Designing a minibinder against an RNA-binding S4 domain protein

A phenylalanine near the C-terminus was the most distinctive residue of this site, offering a broad aromatic ring on a helix. The target was an RNA-binding S4 domain-containing protein from Betaproteobacteria, and the binder was a helical protein of 68 residues. All structures and effects on binding were computed, not measured.

Target sequence: MSADADRIRLDKWLWAARFFKTRSLASQAIDLGRIRIEGERIKPAREARVGDLLDVQVGDQRLQVVIRALSTQRGPASVARELYLETAESIARRKRRNEQRAAEPVQSIKGRPTKRDRRELGKIFRG

Starting binder: SELERNLRILIRVAKKLGADENVLKVLEVALESGDEKKMRRIAAGVLVHLVNKYGDEAYKRFIREALQ

Predicted structure:
Amino acid sequence: MSADADRIRLDKWLWAARFFKTRSLASQAIDLGRIRIEGERIKPAREARVGDLLDVQVGDQRLQVVIRALSTQRGPASVARELYLETAESIARRKRRNEQRAAEPVQSIKGRPTKRDRRELGKIFRG
Amino acid sequence: SELERNLRILIRVAKKLGADENVLKVLEVALESGDEKKMRRIAAGVLVHLVNKYGDEAYKRFIREALQ
Repeated sequence: MSADADRIRLDKWLWAARFFKTRSLASQAIDLGRIRIEGERIKPAREARVGDLLDVQVGDQRLQVVIRALSTQRGPASVARELYLETAESIARRKRRNEQRAAEPVQSIKGRPTKRDRRELGKIFRG
Repeated sequence: SELERNLRILIRVAKKLGADENVLKVLEVALESGDEKKMRRIAAGVLVHLVNKYGDEAYKRFIREALQ
């Protein structure tokens, strides 16, 4: 019996994080198997925990995120983005798809890590 | 293990950079899980996050310690 601030249903968390416009849509996505924790289907009543690694399918997009914070409130998008961190591989997958559509790649951030450099950072943790 | 060592280094670097408690908890949960794939995915994601937020300093600190 944890404090309410430390316990939130995953469907409510998904709504708070703005993956779905309503809790009902989030719950429905869970029932359809579009939300998984480490490859496993879950129930809408499953509690969100900081550190949960989620696969989230929204429309034709597939994202992999880790829960960074819990919230019972749905704030603006900037606040919602603070509730999770997207994995490096998920980011790279999205960017490759976007670049695949574009004819004119622009990779010109000099003196800073590029998109490729950030993917190289992720390789430090590959076995 | 080398992966666990690198996560501990990343936690230390994140602390030095002033990362919030939730980022630190994410790394700690990953380390405690013992799940190699989970640890790699979360650590890589957090390192990218730290570089995006704090710039090259995050990378330089991490690499310096990881290569020792």

The binder's second helix lay against target Val50, Val66 and Arg68, while its third and fourth reached target Leu121, Ile124 and Phe125. Each trial mutated the baseline, the best design so far.

Trial 1 changed Lys25 to Arg, Asp56 to Leu and Tyr59 to Ala. Seemingly, predicted affinity fell below the baseline's. Arg25 still rested on target Val50, but in the fourth helix Leu56 gave up target Pro113 and Ala59 lost target Leu121. Binder Phe62 also left target Ile124 and Phe125, suggesting a loosened hydrophobic patch.

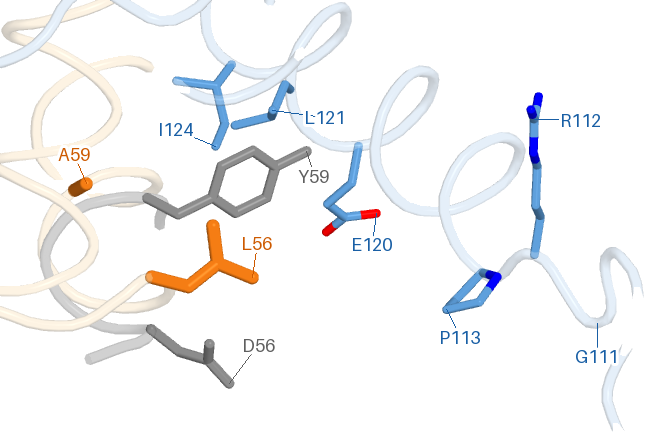
Asp56 to Leu and Tyr59 to Ala near target Pro113, Leu121 and Ile124, with old side chains gray, new ones orange and target residues blue. Throughout, dashed lines are the polar contacts of just the one model drawn; a bond that most other predictions lack is treated as absent in the text.

Trial 2 changed Leu7 to Lys, Arg40 to Lys and Ile42 to Val. The model indicated greatly impaired binding, with no reliable placement of the binder. Arg40 had hydrogen-bonded to the backbone of target Phe125 and Arg126, Ile42 had covered target Val66, and Leu7 had grazed target Phe125. Shorter side chains at 40 and 42 may have fallen short of their partners.

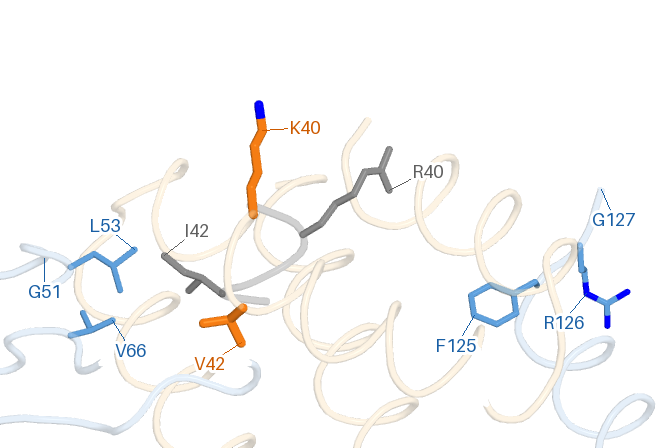
Arg40 to Lys and Ile42 to Val, with target Val66, Phe125 and Arg126.

Trial 3 changed Asp20 to Pro and Asp56 to Ala. My guess from the prediction was much weaker binding. No dependable complex emerged. Asp20, in a loop, had formed a salt bridge with target Arg68, which proline could not replace, and Asp56 had touched target Pro113.

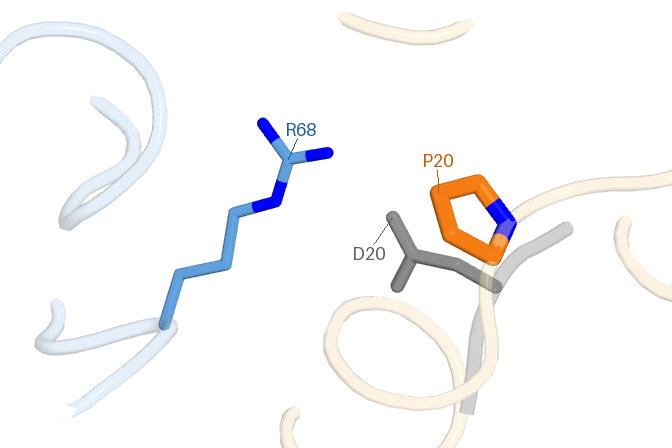
Asp20 to Pro beside target Arg68.

Trial 4 changed Arg41 to Glu. Predicted affinity appeared far lower. In the third helix, Arg41 had leaned on target Leu53, whereas Glu41 sat near target Glu89, probably repelling it. Binder Arg40 also lost its hydrogen bond to target Arg126.

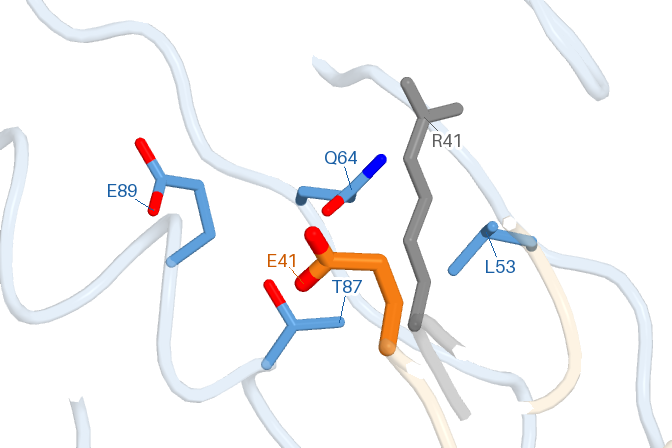
Arg41 to Glu near target Leu53 and Glu89.

Trial 5 changed Lys25 to Leu and Val48 to Tyr. Modelled binding was severely impaired, and the binder's position became uncertain. Lys25 had lain against target Val50, and Val48 had only brushed target Ala88 and Ile91. Tyrosine might have been too bulky there, but its effect was not isolated.

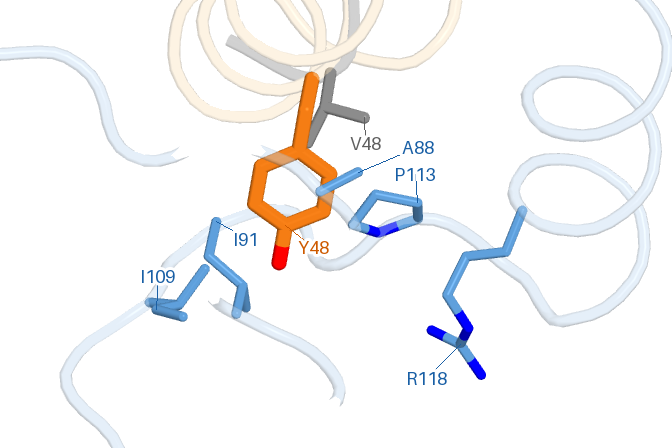
Val48 to Tyr near target Ala88 and Ile91.

Trial 6 changed Leu17 to Tyr, Leu31 to Arg and Lys38 to Arg. I expected much weaker binding from the prediction, which settled on no clear arrangement. Neither leucine had held a steady target contact. Lys38 had paired with target Glu38 and hydrogen-bonded to the backbone of target Gly51. Arginine kept the charge, so its different shape, or disruption of the binder's fold by the other mutations, may have mattered.

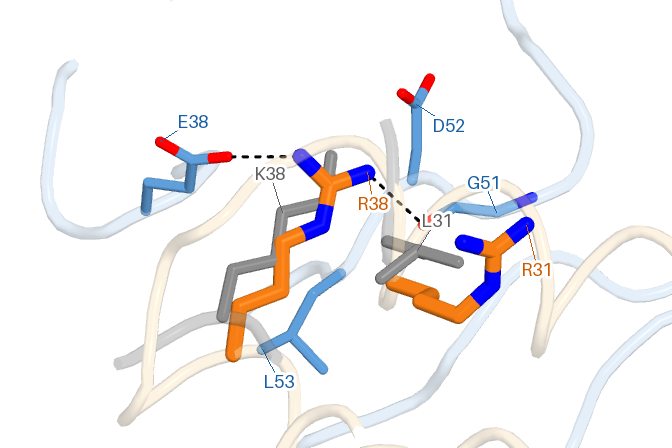
Lys38 to Arg and Leu31 to Arg, with target Glu38 and Gly51.

Trial 7 changed Lys25 to Leu alone. The variant's computed affinity seemed far below the baseline's, again without a trustworthy complex. Leucine looked a natural partner for target Val50, so that contact did not explain the result. Perhaps this position needed a long, positively charged side chain.

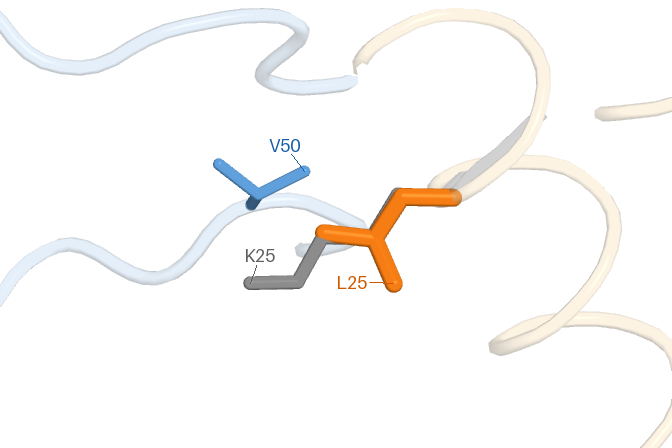
Lys25 to Leu beside target Val50.

Trial 8 changed Ala43 to Phe, Leu47 to Phe and His49 to Tyr. The model pointed to badly impaired binding and could not place the binder with confidence. Ala43 had met target Phe125, Leu47 target Leu121 and Phe125, and His49 target Leu85. Enlarging all three plausibly overfilled this face of the third helix.

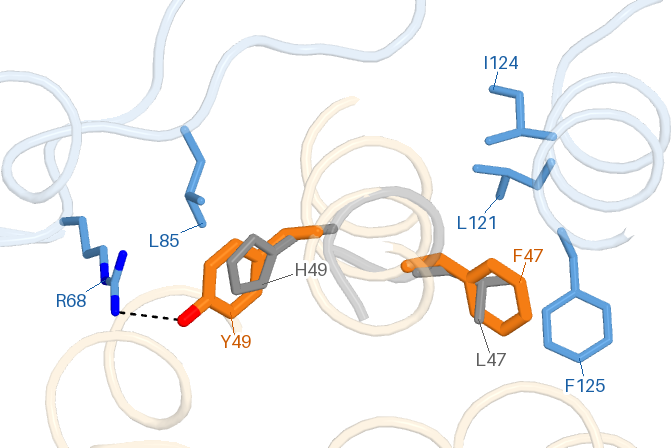
Leu47 to Phe and His49 to Tyr, with target Leu85, Leu121 and Phe125.

Trial 9 changed Asp56 to Gly. My reading of the prediction was that binding weakened greatly, leaving no convincing complex. Glycine had no side chain to lay against target Pro113, and its flexibility may have unsettled the fourth helix.

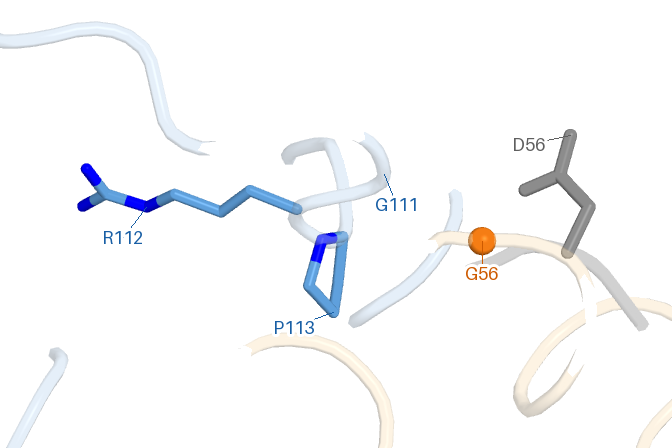
Asp56 to Gly near target Pro113.

Trial 10 changed Arg40 to Gln, Ala43 to Ile and Phe62 to Trp. Predicted affinity was apparently much lower, and the binding geometry was unresolved. All three original residues had touched target Phe125. Glutamine shortened the reach at 40, while isoleucine and tryptophan may have crowded the ring.

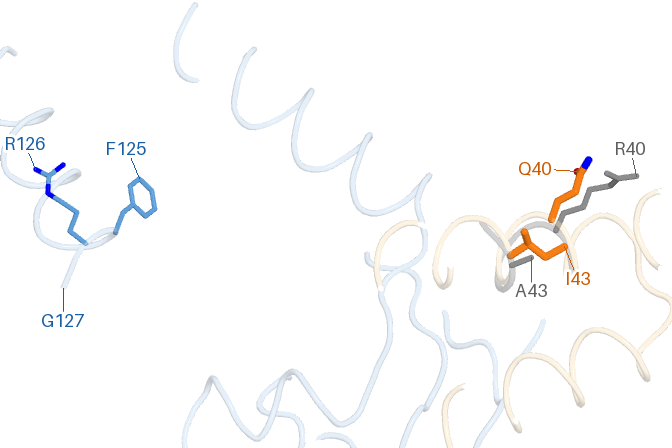
Arg40 to Gln and Ala43 to Ile, with target Phe125 and Arg126.

Trial 11 changed Val48 to Ala, Asn52 to Leu and Tyr59 to Val. Modelled binding was impaired. None of the new residues steadily touched the target, and binder Arg40 lost its hold on target Phe125. As in trial 1, a smaller residue at 59 abandoned target Leu121, hinting that tyrosine's reach was useful.

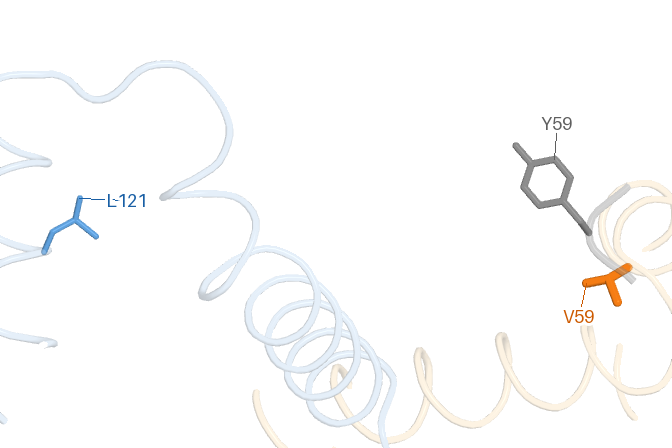
Tyr59 to Val near target Leu121.

Trial 12 changed Gly45 to Ala. My guess, going by the prediction, was much stronger binding, and this variant became the first to replace the starting design as baseline. Gly45 had skimmed target Glu86, Thr87 and Ala88, and Ala45 lightly touched target Leu85, Glu86 and Thr87. Binder Arg40 lost its hydrogen bond to target Arg126. These small shifts hardly explained the gain; alanine probably steadied the third helix, since it favors helices more than glycine does.

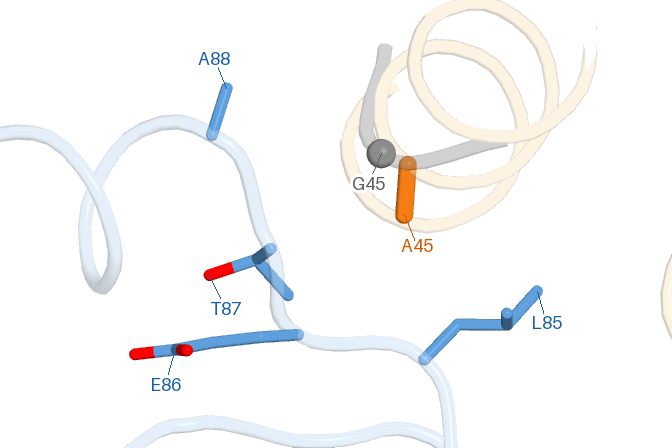
Gly45 to Ala beside target Leu85, Glu86, Thr87 and Ala88.

Trial 13 changed Arg41 to Phe. Seemingly, predicted affinity dropped far below the new baseline's. Yet the ring kept target Leu53 and added target Gln64 and Thr87, while binder Asn6 gained a hydrogen bond to the backbone of target Ile124. The contacts did not account for the loss, and the mutation was set aside.

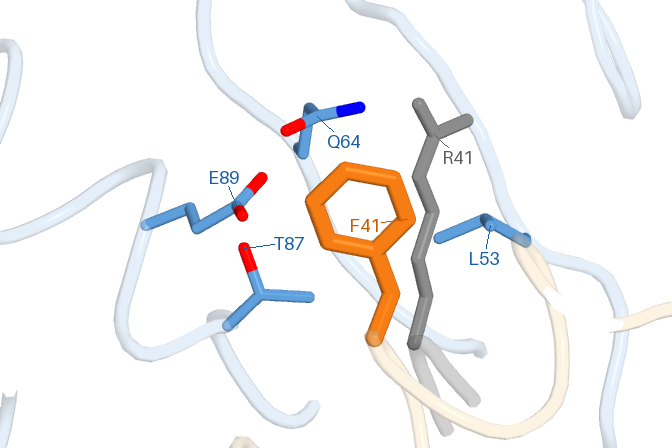
Arg41 to Phe among target Leu53, Gln64 and Thr87.

Trial 14 changed Lys37 to Arg, Arg41 to Phe and Ala44 to Gly. The model indicated improved binding, and all three were carried forward. Phe41 now lay against target Leu53, Gln64 and Glu89. Arg37 grazed target Glu38, Leu53 and Gln64, where lysine had made no steady contact. Gly44 stayed lightly against target Ala88 but left Phe125, and binder Ala45 and Val48 settled onto target Thr87 and Ala88, respectively. Since Phe41 alone had fared poorly, one or both companions evidently mattered, perhaps because glycine let the helix sit closer.

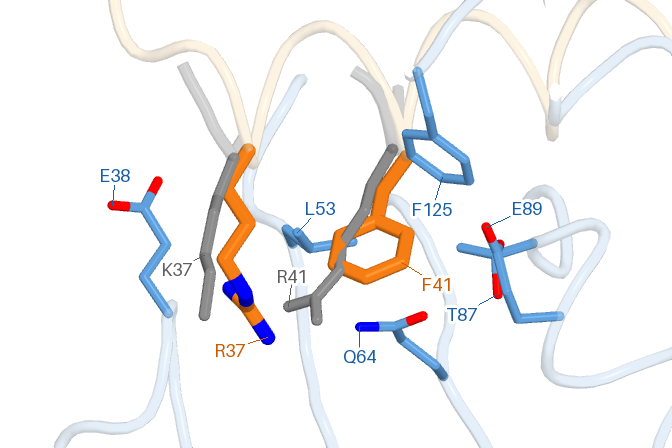
Arg41 to Phe and Lys37 to Arg, with target Glu38, Leu53, Gln64 and Glu89.

Trial 15 changed Leu3 to Ile and Arg61 to Glu. I took the prediction to mean stronger binding, and both entered the baseline. In the first helix, Ile3 reached target Phe125, which Leu3 had not steadily touched. Position 61 stayed clear of the target before and after. The added hydrophobic contact was a plausible cause, although the charge reversal could have contributed.

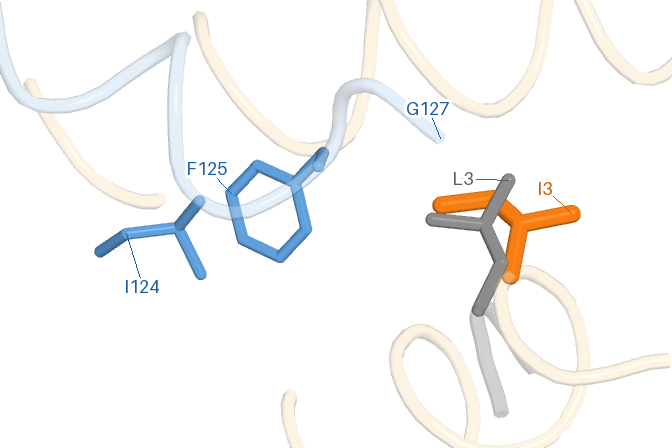
Leu3 to Ile near target Ile124 and Phe125.

Trial 16 changed Val23 to Ala, Leu47 to Met and Tyr59 to Pro. Computed affinity appeared lower. Each position lost its steady contacts: 23 with target Arg68, 47 with target Leu121 and Phe125, and 59 with target Arg116, Leu121 and Ile124. Proline may also have distorted the fourth helix.

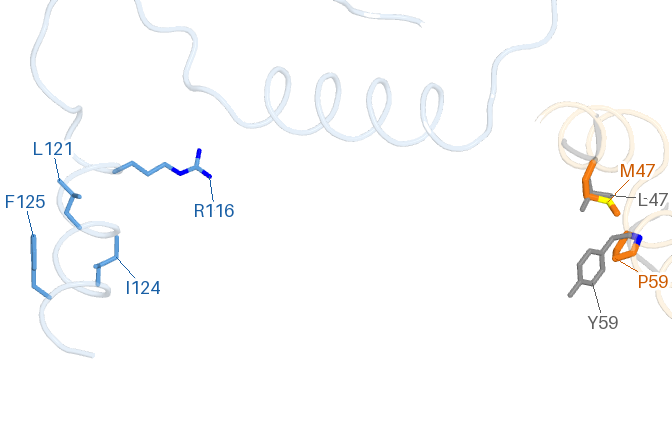
Leu47 to Met and Tyr59 to Pro, with target Arg116, Leu121, Ile124 and Phe125.

Trial 17 changed Val26 to Glu, Leu47 to Trp and Val48 to Asn. Modelled binding was greatly impaired, with no credible placement. Val26 had covered target Val66, Leu47 target Leu121 and Phe125, and Val48 target Arg118 and Leu121. Introducing charge, bulk and polarity at these snug contacts likely spoiled the fit.

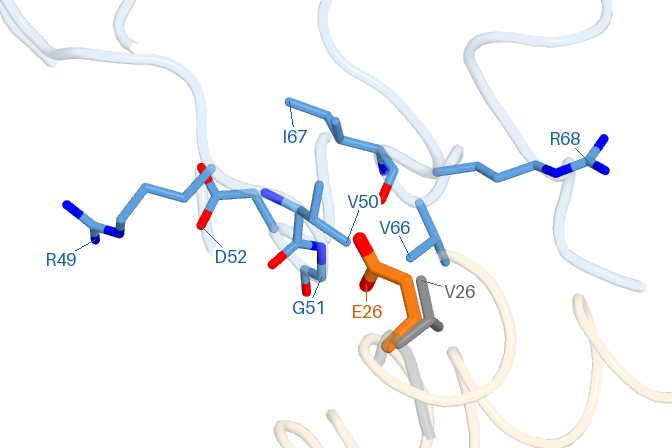
Val26 to Glu, laid onto the earlier design's pose, near target Val50, Val66 and Arg68.

The best design came from trial 15 and carried Leu3 to Ile, Lys37 to Arg, Arg41 to Phe, Ala44 to Gly, Gly45 to Ala and Arg61 to Glu. It was predicted to bind far better than the start, with a confidently modelled interface.

Final binder: SEIERNLRILIRVAKKLGADENVLKVLEVALESGDERKMRFIAGAVLVHLVNKYGDEAYKEFIREALQ

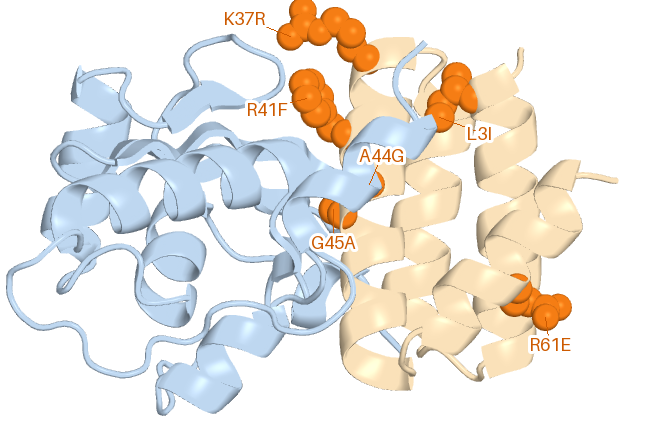
The whole final complex, with the target pale blue, the binder pale orange and side chains differing from the start as orange spheres.

The predictions favored a hydrophobic cradle for target Leu121, Ile124 and Phe125, built from binder Ile3, Leu10, Ala43, Leu47, Val48, Tyr59 and Phe62, with Arg40 bonding to the target backbone. Binder Val26 and Ile42 covered target Val66. Around these patches, binder Asp20, Lys38 and Asp56 paired with target Arg68, Glu38 and Arg116, respectively. The clearest single gain came from alanine at 45, while phenylalanine at 41 was favored only in the company of Arg37 and Gly44. The predictions argued against glutamate at 41, leucine at 25 and glycine at 56. Less certainly, because those mutations came in groups, they disfavored shrinking Tyr59, replacing Arg40 or adding bulk around target Phe125.